A minibinder for an NADPH-dependent FMN reductase

The binder covered an acidic surface of helices and loops on an NADPH-dependent FMN reductase from Micrococcales. All structures and binding outcomes here were computed rather than measured.

Target sequence: MSTVNISIITGGLALHSSSAQLADRFKDAVKAEATNRDLQPSIRTHHLSQYCYEIADFISNGYPEGELEALIAEVQDTDGIITVSPTFQASYSGLFKSFWDLLSMDDVAGTPTILGATGGSPRQSMVLDYAMRPLFTFLHADVVPTAIYATPNDLSVTETLAERVHQSARELLDRIQRRARN

Starting binder, 70 residues: MSPNSGTPAELRERAERLAGNIEWNRKRAAWARRKGHPESLAEYLGRIRELHEEAARNPTVQRLVLELLA

Predicted structure:
Amino acid sequence: MSTVNISIITGGLALHSSSAQLADRFKDAVKAEATNRDLQPSIRTHHLSQYCYEIADFISNGYPEGELEALIAEVQDTDGIITVSPTFQASYSGLFKSFWDLLSMDDVAGTPTILGATGGSPRQSMVLDYAMRPLFTFLHADVVPTAIYATPNDLSVTETLAERVHQSARELLDRIQRRARN
Amino acid sequence: MSPNSGTPAELRERAERLAGNIEWNRKRAAWARRKGHPESLAEYLGRIRELHEEAARNPTVQRLVLELLA
Repeated sequence: MSTVNISIITGGLALHSSSAQLADRFKDAVKAEATNRDLQPSIRTHHLSQYCYEIADFISNGYPEGELEALIAEVQDTDGIITVSPTFQASYSGLFKSFWDLLSMDDVAGTPTILGATGGSPRQSMVLDYAMRPLFTFLHADVVPTAIYATPNDLSVTETLAERVHQSARELLDRIQRRARN
Repeated sequence: MSPNSGTPAELRERAERLAGNIEWNRKRAAWARRKGHPESLAEYLGRIRELHEEAARNPTVQRLVLELLA
């Protein structure tokens, strides 16, 4: 059984946000899908709301310390990324963008990545295509094809998202395994 | 302009901030080189150069930075 490291980064303002709930759905799906692959997922979840001051300090001083330094190093070396933002002002959250701005051009180049977004209206689902995907494509991440936008109603009905969330998890694990053979 | 403008404590604080920034970028440059990330490497090395240029604007700060990095 091979260990694979997966980092989950959420951009919501509270620990129990819709973003955190969607991230938990991805986490559970990755664990379930890993069972059939002889993989041991080592999953670490980070809520950027717990790093607000450290992120601001990095922006001001030009370098991180403490927990933020460890987080950046983890993200740079992880086998897979799951990252989820609420939709604020028609885009990812400012906190989400502020964290990802701390990385350099190809720090996550080739890293298999699931994108997720949450919002109150189905009409905002295009945030995945016009904001999220362009950001991670610029960073050269290997963004999986199936991205998930979830409303609170979607999150309250397990079956609504289940197959698509599992599809994203399979896509992530496939890419992690394929990259390990190179 | 005086190359030593600022109190000794203020100059040391500036040097500590610059040295910390240089050390961070050195760590990331080494990482980027090992991983074969040439665009990240170029950015980290460029930042190191800029930070040394900033330190060099004040001879006392530059000396302190070099001491801190030793």

At one end of this surface, the target's Phe58, Tyr63, Pro64, Glu69 and Ile72 cradled the binder's Trp24, with target Asn61 nearby. The binder's first helix continued past target Gln76 and Asp77, while its following loop and second helix met target Ser104, Met105, Asp106 and Asp107. Each step edited the binder's best design so far, called the parent sequence.

With lysine 27 to valine, arginine 28 to lysine and glutamate 43 to leucine, the binder was predicted to hold the target far less firmly. In the parent, Lys27 had formed a salt bridge with target Glu69, while Arg28 and Glu43 had hydrogen bonded to target Gln76 and Ser104, respectively. Valine and leucine cannot make such side-chain bonds, but no reliable pose emerged to show which edit mattered. All were dropped.

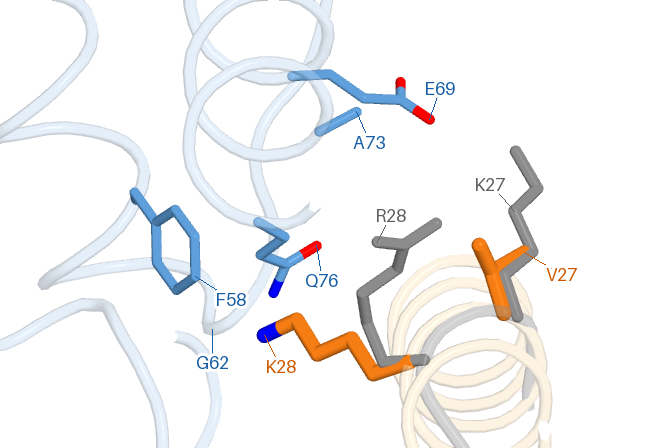
Arginine 28 to lysine and lysine 27 to valine, overlaid on the parent's pose near target Glu69 and Gln76, with old side chains gray, new ones orange and target residues blue. Each close-up shows one of several predicted models, with close polar atoms joined by dashes; the description keeps to bonds found in a majority of the models.

Arginine 17 to leucine, tryptophan 24 to phenylalanine and lysine 35 to tyrosine looked like a large downgrade in silico and were discarded. Arg17 had hydrogen bonded to target Asn61, and Lys35 had paired with target Asp77. The variant could not be placed with confidence, but it removed two positive charges and shrank the ring in Trp24's cradle, any of which might have hurt.

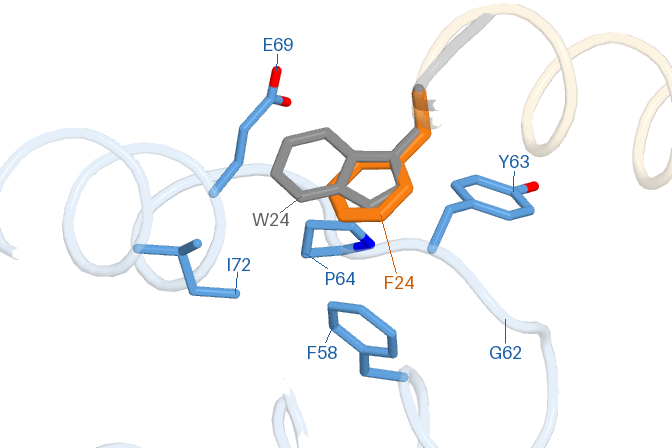
Tryptophan 24 to phenylalanine, overlaid on the parent's pose among target Phe58, Tyr63, Pro64, Glu69 and Ile72.

If arginine 28 to serine, tryptophan 31 to serine and histidine 37 to valine were made, the prediction was for worse binding, so the parent sequence stayed. Arg28 and Trp31 had rested against target Gln76, Trp31 also hydrogen bonding to Asp77, and His37 had lain on target Asp106. The shorter replacements may have left gaps, although their pose was too uncertain to tell.

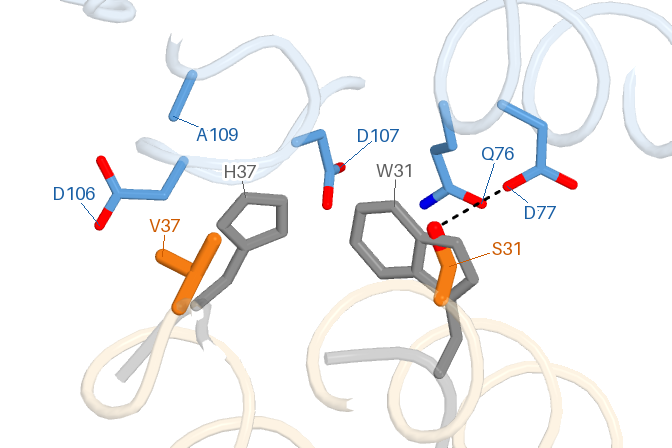
Tryptophan 31 to serine and histidine 37 to valine, with target Gln76, Asp77, Asp106 and Asp107.

The modeled complex suggested that glutamate 39 to tyrosine left binding about unchanged, and it was not kept. In the second helix, Glu39 had touched target Met105 but sat close to the like charge of Asp106. Tyrosine made no lasting contact, so relief from repulsion may have offset lost packing. The binder's Arg28 also moved from target Gln76 to Ser104 and Asp107.

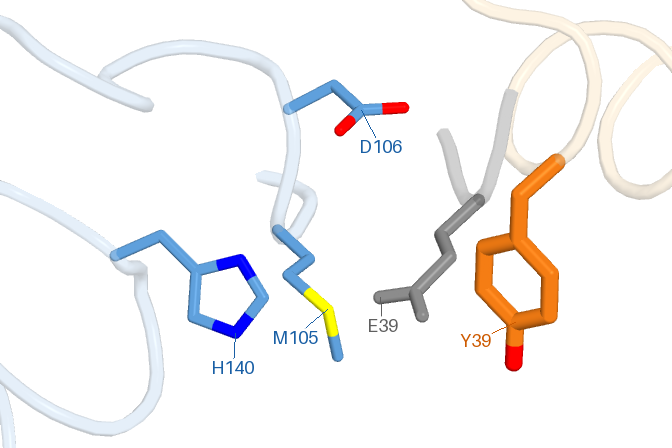
Glutamate 39 to tyrosine, with target Met105, Asp106 and His140.

With histidine 37 to phenylalanine, the binder was expected to hold the target more firmly, and this became the parent sequence. The loop residue lost its hydrogen bond to the backbone of target Asp106 but still packed against that residue, suggesting that a nonpolar ring served better here. The binder's Trp31 gained contact with Asp106, and its Glu39 no longer crowded that charge. Arg28 again switched partners, a shift that had brought no predicted gain in the previous step.

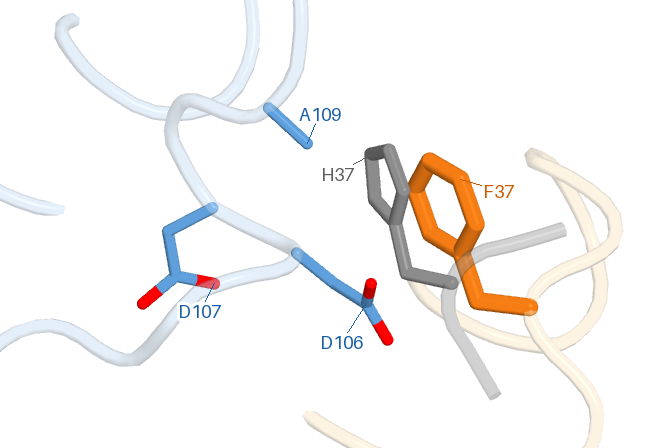
Histidine 37 to phenylalanine, with target Asp106, Asp107 and Ala109.

Checked computationally, asparagine 21 to histidine, serine 40 to aspartate and tyrosine 44 to isoleucine amounted to a large downgrade and were rejected. These residues had hydrogen bonded to the target's Asn61 backbone, Asp106 and Ser104, respectively. No dependable pose was found. An aspartate facing Asp106 could have been repelled, but the other edits were equally untested alone.

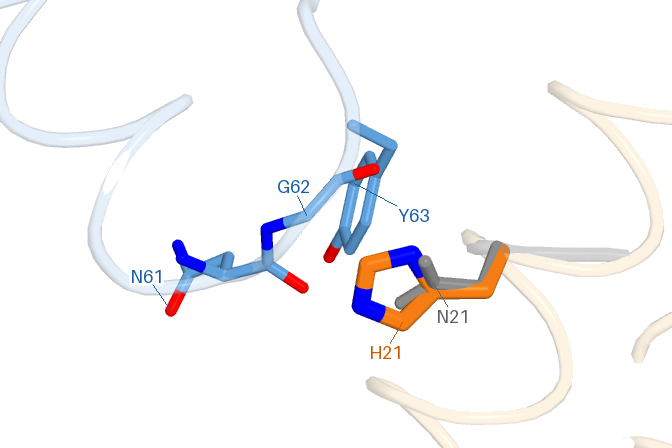
Asparagine 21 to histidine, overlaid on the parent's pose beside target Asn61, Gly62 and Tyr63.

Making glutamate 16 to arginine, arginine 28 to isoleucine and phenylalanine 37 to methionine was predicted to give far worse binding, and none was kept. Glu16 had only grazed target Tyr63, whereas Arg28 had bonded to target Ser104 and Asp107, and Phe37 had covered target Asp106. Losing the salt bridge or the ring was a plausible cause, though the variant's placement remained unresolved.

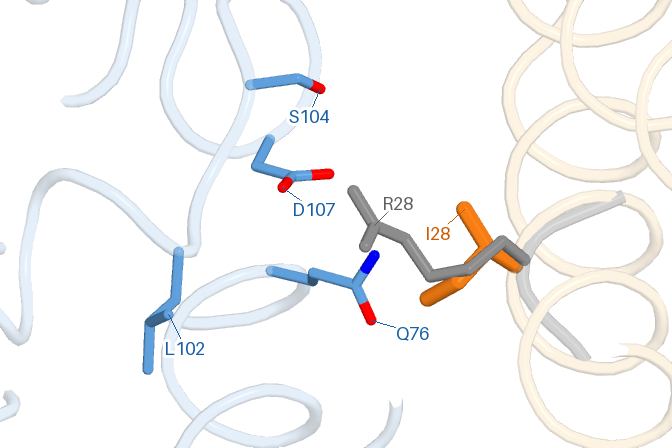
Arginine 28 to isoleucine, overlaid on the parent's pose near target Gln76, Ser104 and Asp107.

Modeling suggested that arginine 28 to lysine and tryptophan 31 to phenylalanine tightened binding, and both were carried forward. Lys28 preserved the hydrogen bond to target Ser104 and the salt bridge to Asp107. Phe31 still lay against target Gln76 and Asp107 but gave up its contacts with Asp77 and Asp106. The binder's Arg34 replaced Lys35 as the salt-bridge partner of Asp77. These contacts did not clearly explain the gain.

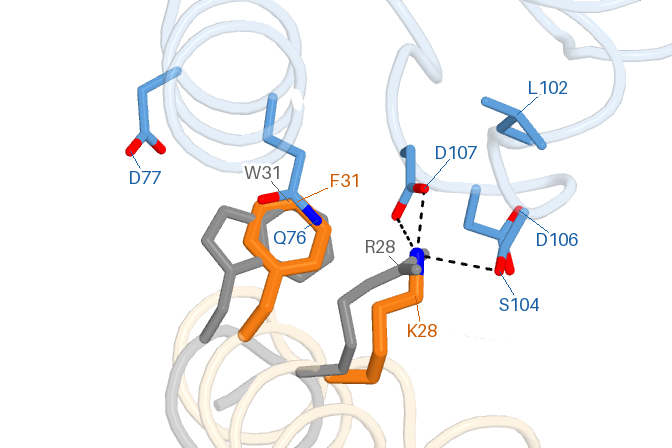
Tryptophan 31 to phenylalanine and arginine 28 to lysine, with target Gln76, Asp77, Ser104 and Asp107.

With lysine 28 to tyrosine, the binder's predicted hold was far weaker, so lysine stayed. No trustworthy pose remained. Because this edit came alone, it showed the position's importance directly: a bulky, neutral ring probably could not stand in for the flexible positive side chain that had reached target Ser104 and Asp107.

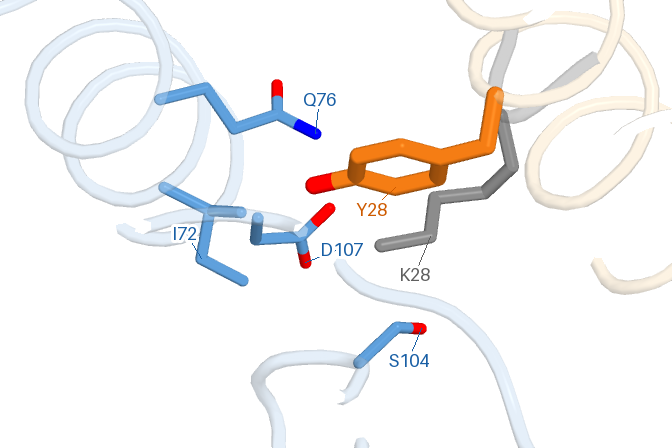
Lysine 28 to tyrosine, overlaid on the parent's pose near target Gln76, Ser104 and Asp107.

Glutamate 16 to arginine, phenylalanine 31 to lysine and isoleucine 48 to valine looked like an upgrade in silico and entered the parent sequence. Arg16 now hydrogen bonded to target Tyr63. Lys31 kept the packing on target Gln76, added a hydrogen bond to it and formed a salt bridge with Asp77. Position 48 stayed clear of the target. Elsewhere, the binder's Lys35 gained bonds to the Gln76 and Asp107 backbone, while Lys28 let go of Ser104. Added positive charge plausibly suited this acidic surface, though the credit belonged to the set.

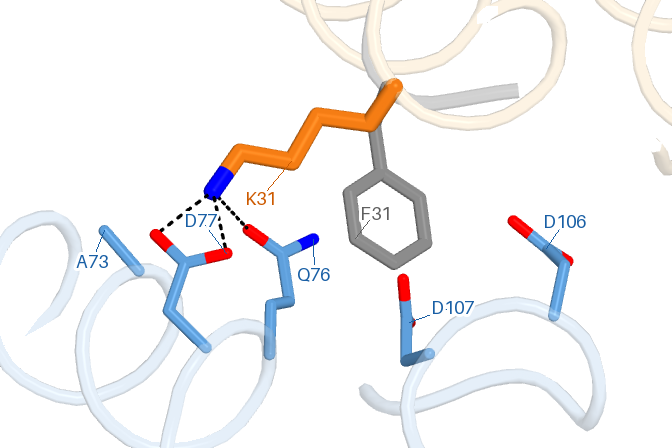
Phenylalanine 31 to lysine, with target Gln76, Asp77 and Asp107.

If lysine 28 to asparagine, lysine 35 to arginine and tyrosine 44 to serine were made, the binder was expected to bind far worse, and they were set aside. Asn28 lost the salt bridge to target Asp107, Ser44 lost the tyrosine's packing and hydrogen bond with target Asp106, and Lys31 lost its hydrogen bond to Gln76. Arg35 gained a salt bridge to target Asp77, apparently too little to compensate.

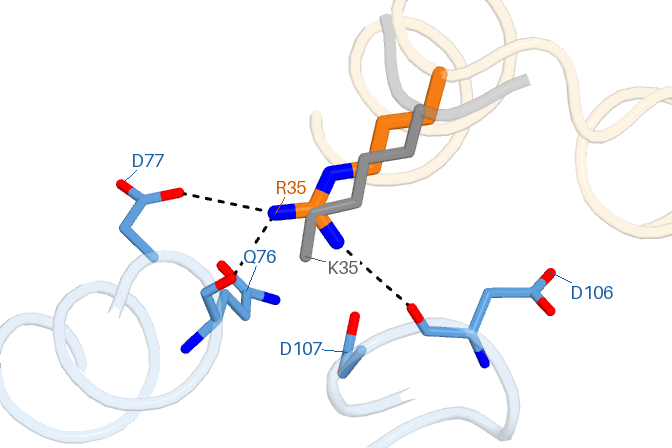
Lysine 35 to arginine, with target Gln76, Asp77, Asp106 and Asp107.

The model indicated that arginine 16 to phenylalanine, arginine 17 to lysine and lysine 35 to arginine loosened binding, leaving the parent sequence in place. Phe16 and Lys17 merely brushed the target, where the arginines had hydrogen bonded to Tyr63, Asn61 and the Ser60 backbone. Arg35 again reached target Asp77, and Lys28 gained a salt bridge to target Asp106. The losses at the far end of the first helix may have outweighed these additions.

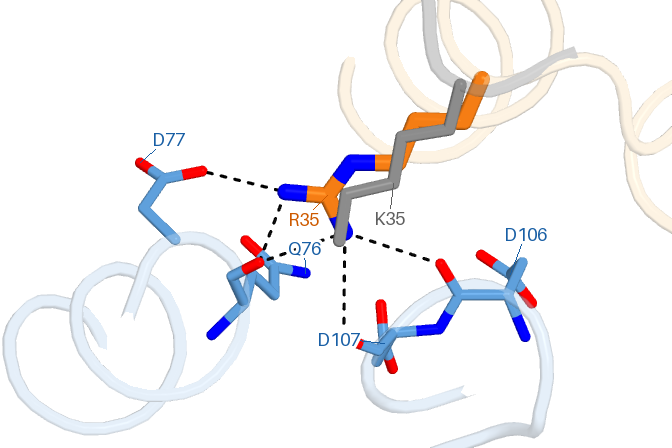
Lysine 35 to arginine, shown against target Gln76, Asp77, Asp106 and Asp107.

With leucine 66 to arginine, the binder was predicted to hold the target about as firmly, and the edit was not adopted. Neither side chain at this position in the third helix made steady contact with the target.

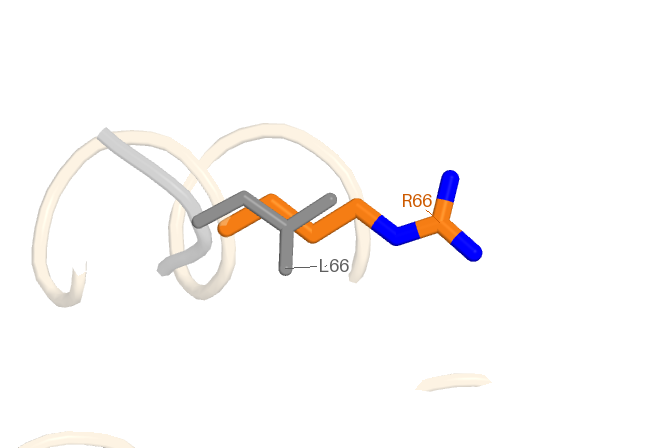
Leucine 66 to arginine, with no target residue close enough to draw.

Glutamate 23 to arginine, arginine 33 to alanine and leucine 66 to arginine came out as a computed upgrade and were kept. None engaged the target steadily before or after, so contacts did not explain the result. Since Arg66 alone had made little difference, the first-helix edits or the combination probably mattered, perhaps through net charge or helix stability.

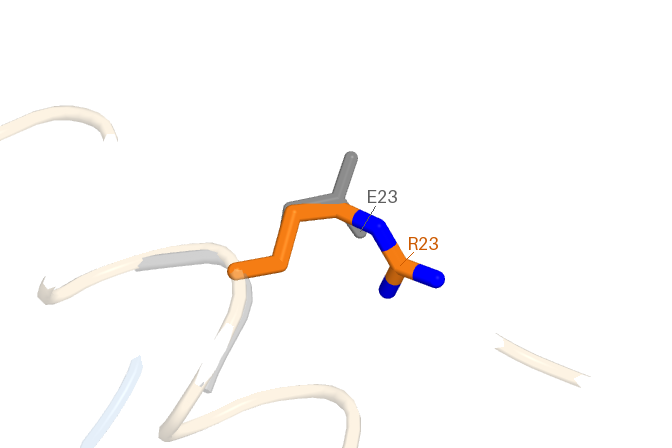
Glutamate 23 to arginine, with no target residue near enough to show.

Making methionine 1 to glutamine, serine 5 to threonine and lysine 27 to leucine was expected to leave binding about equal, and the parent sequence was retained. Positions 1 and 5 lay outside the interface. Leu27 lost the salt bridge to target Glu69, but the binder's Arg23 took it over and bonded to the target's Pro64 backbone, which may have cushioned the loss.

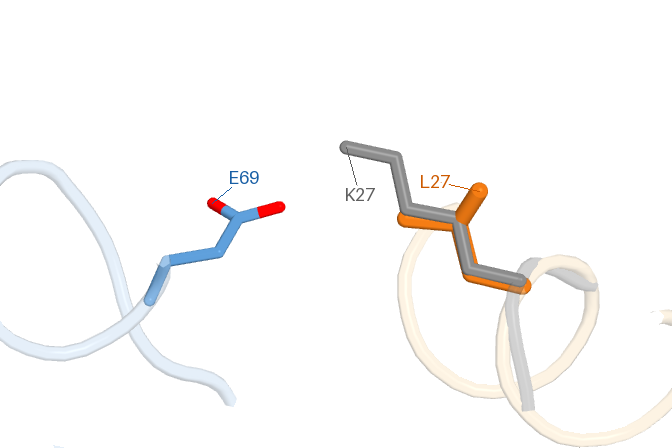
Lysine 27 to leucine, with target Glu69.

The best design overall was predicted to bind far better than the start, with a confidently modeled interface. It differed by Arg16, Arg23, Lys28, Lys31, Ala33, Phe37, Val48 and Arg66.

Best sequence: MSPNSGTPAELRERARRLAGNIRWNRKKAAKAARKGFPESLAEYLGRVRELHEEAARNPTVQRLVRELLA

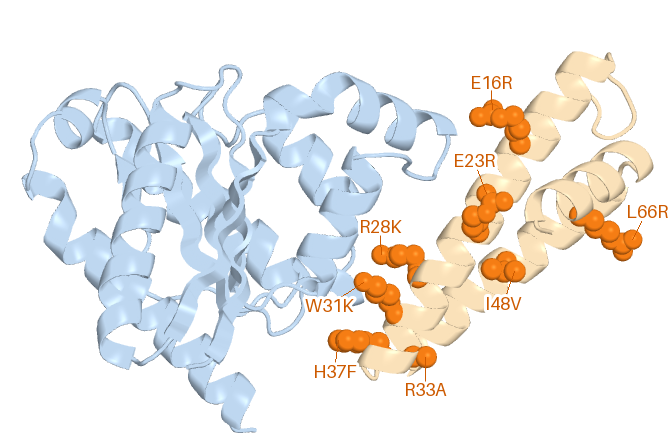
The final complex, with the target pale blue, the binder pale orange and side chains that differ from the start as orange spheres.

Against this target, the predictions favored long, positive side chains along the binder's first helix: Lys28 facing target Asp107, Lys31 at Gln76 and Asp77, Lys35 at the neighboring backbone, and a positive partner for Glu69 from position 27 or perhaps 23. They also favored rings against target Asp106, with Phe37 additionally touching Ala109 and Tyr44 supplying a hydrogen bond. At the other end, Trp24 filled its largely nonpolar cradle while Arg17 and Asn21 bonded to target Asn61. Those three residues, like Tyr44, were changed only in groups, so their individual worth remained uncertain.

The predictions argued most clearly against tyrosine at position 28, and every other neutral residue tried there also belonged to a lower-ranked design. More tentatively, they disfavored shrinking positions 24 or 44, replacing Arg17, or placing an acid at position 40 beside target Asp106.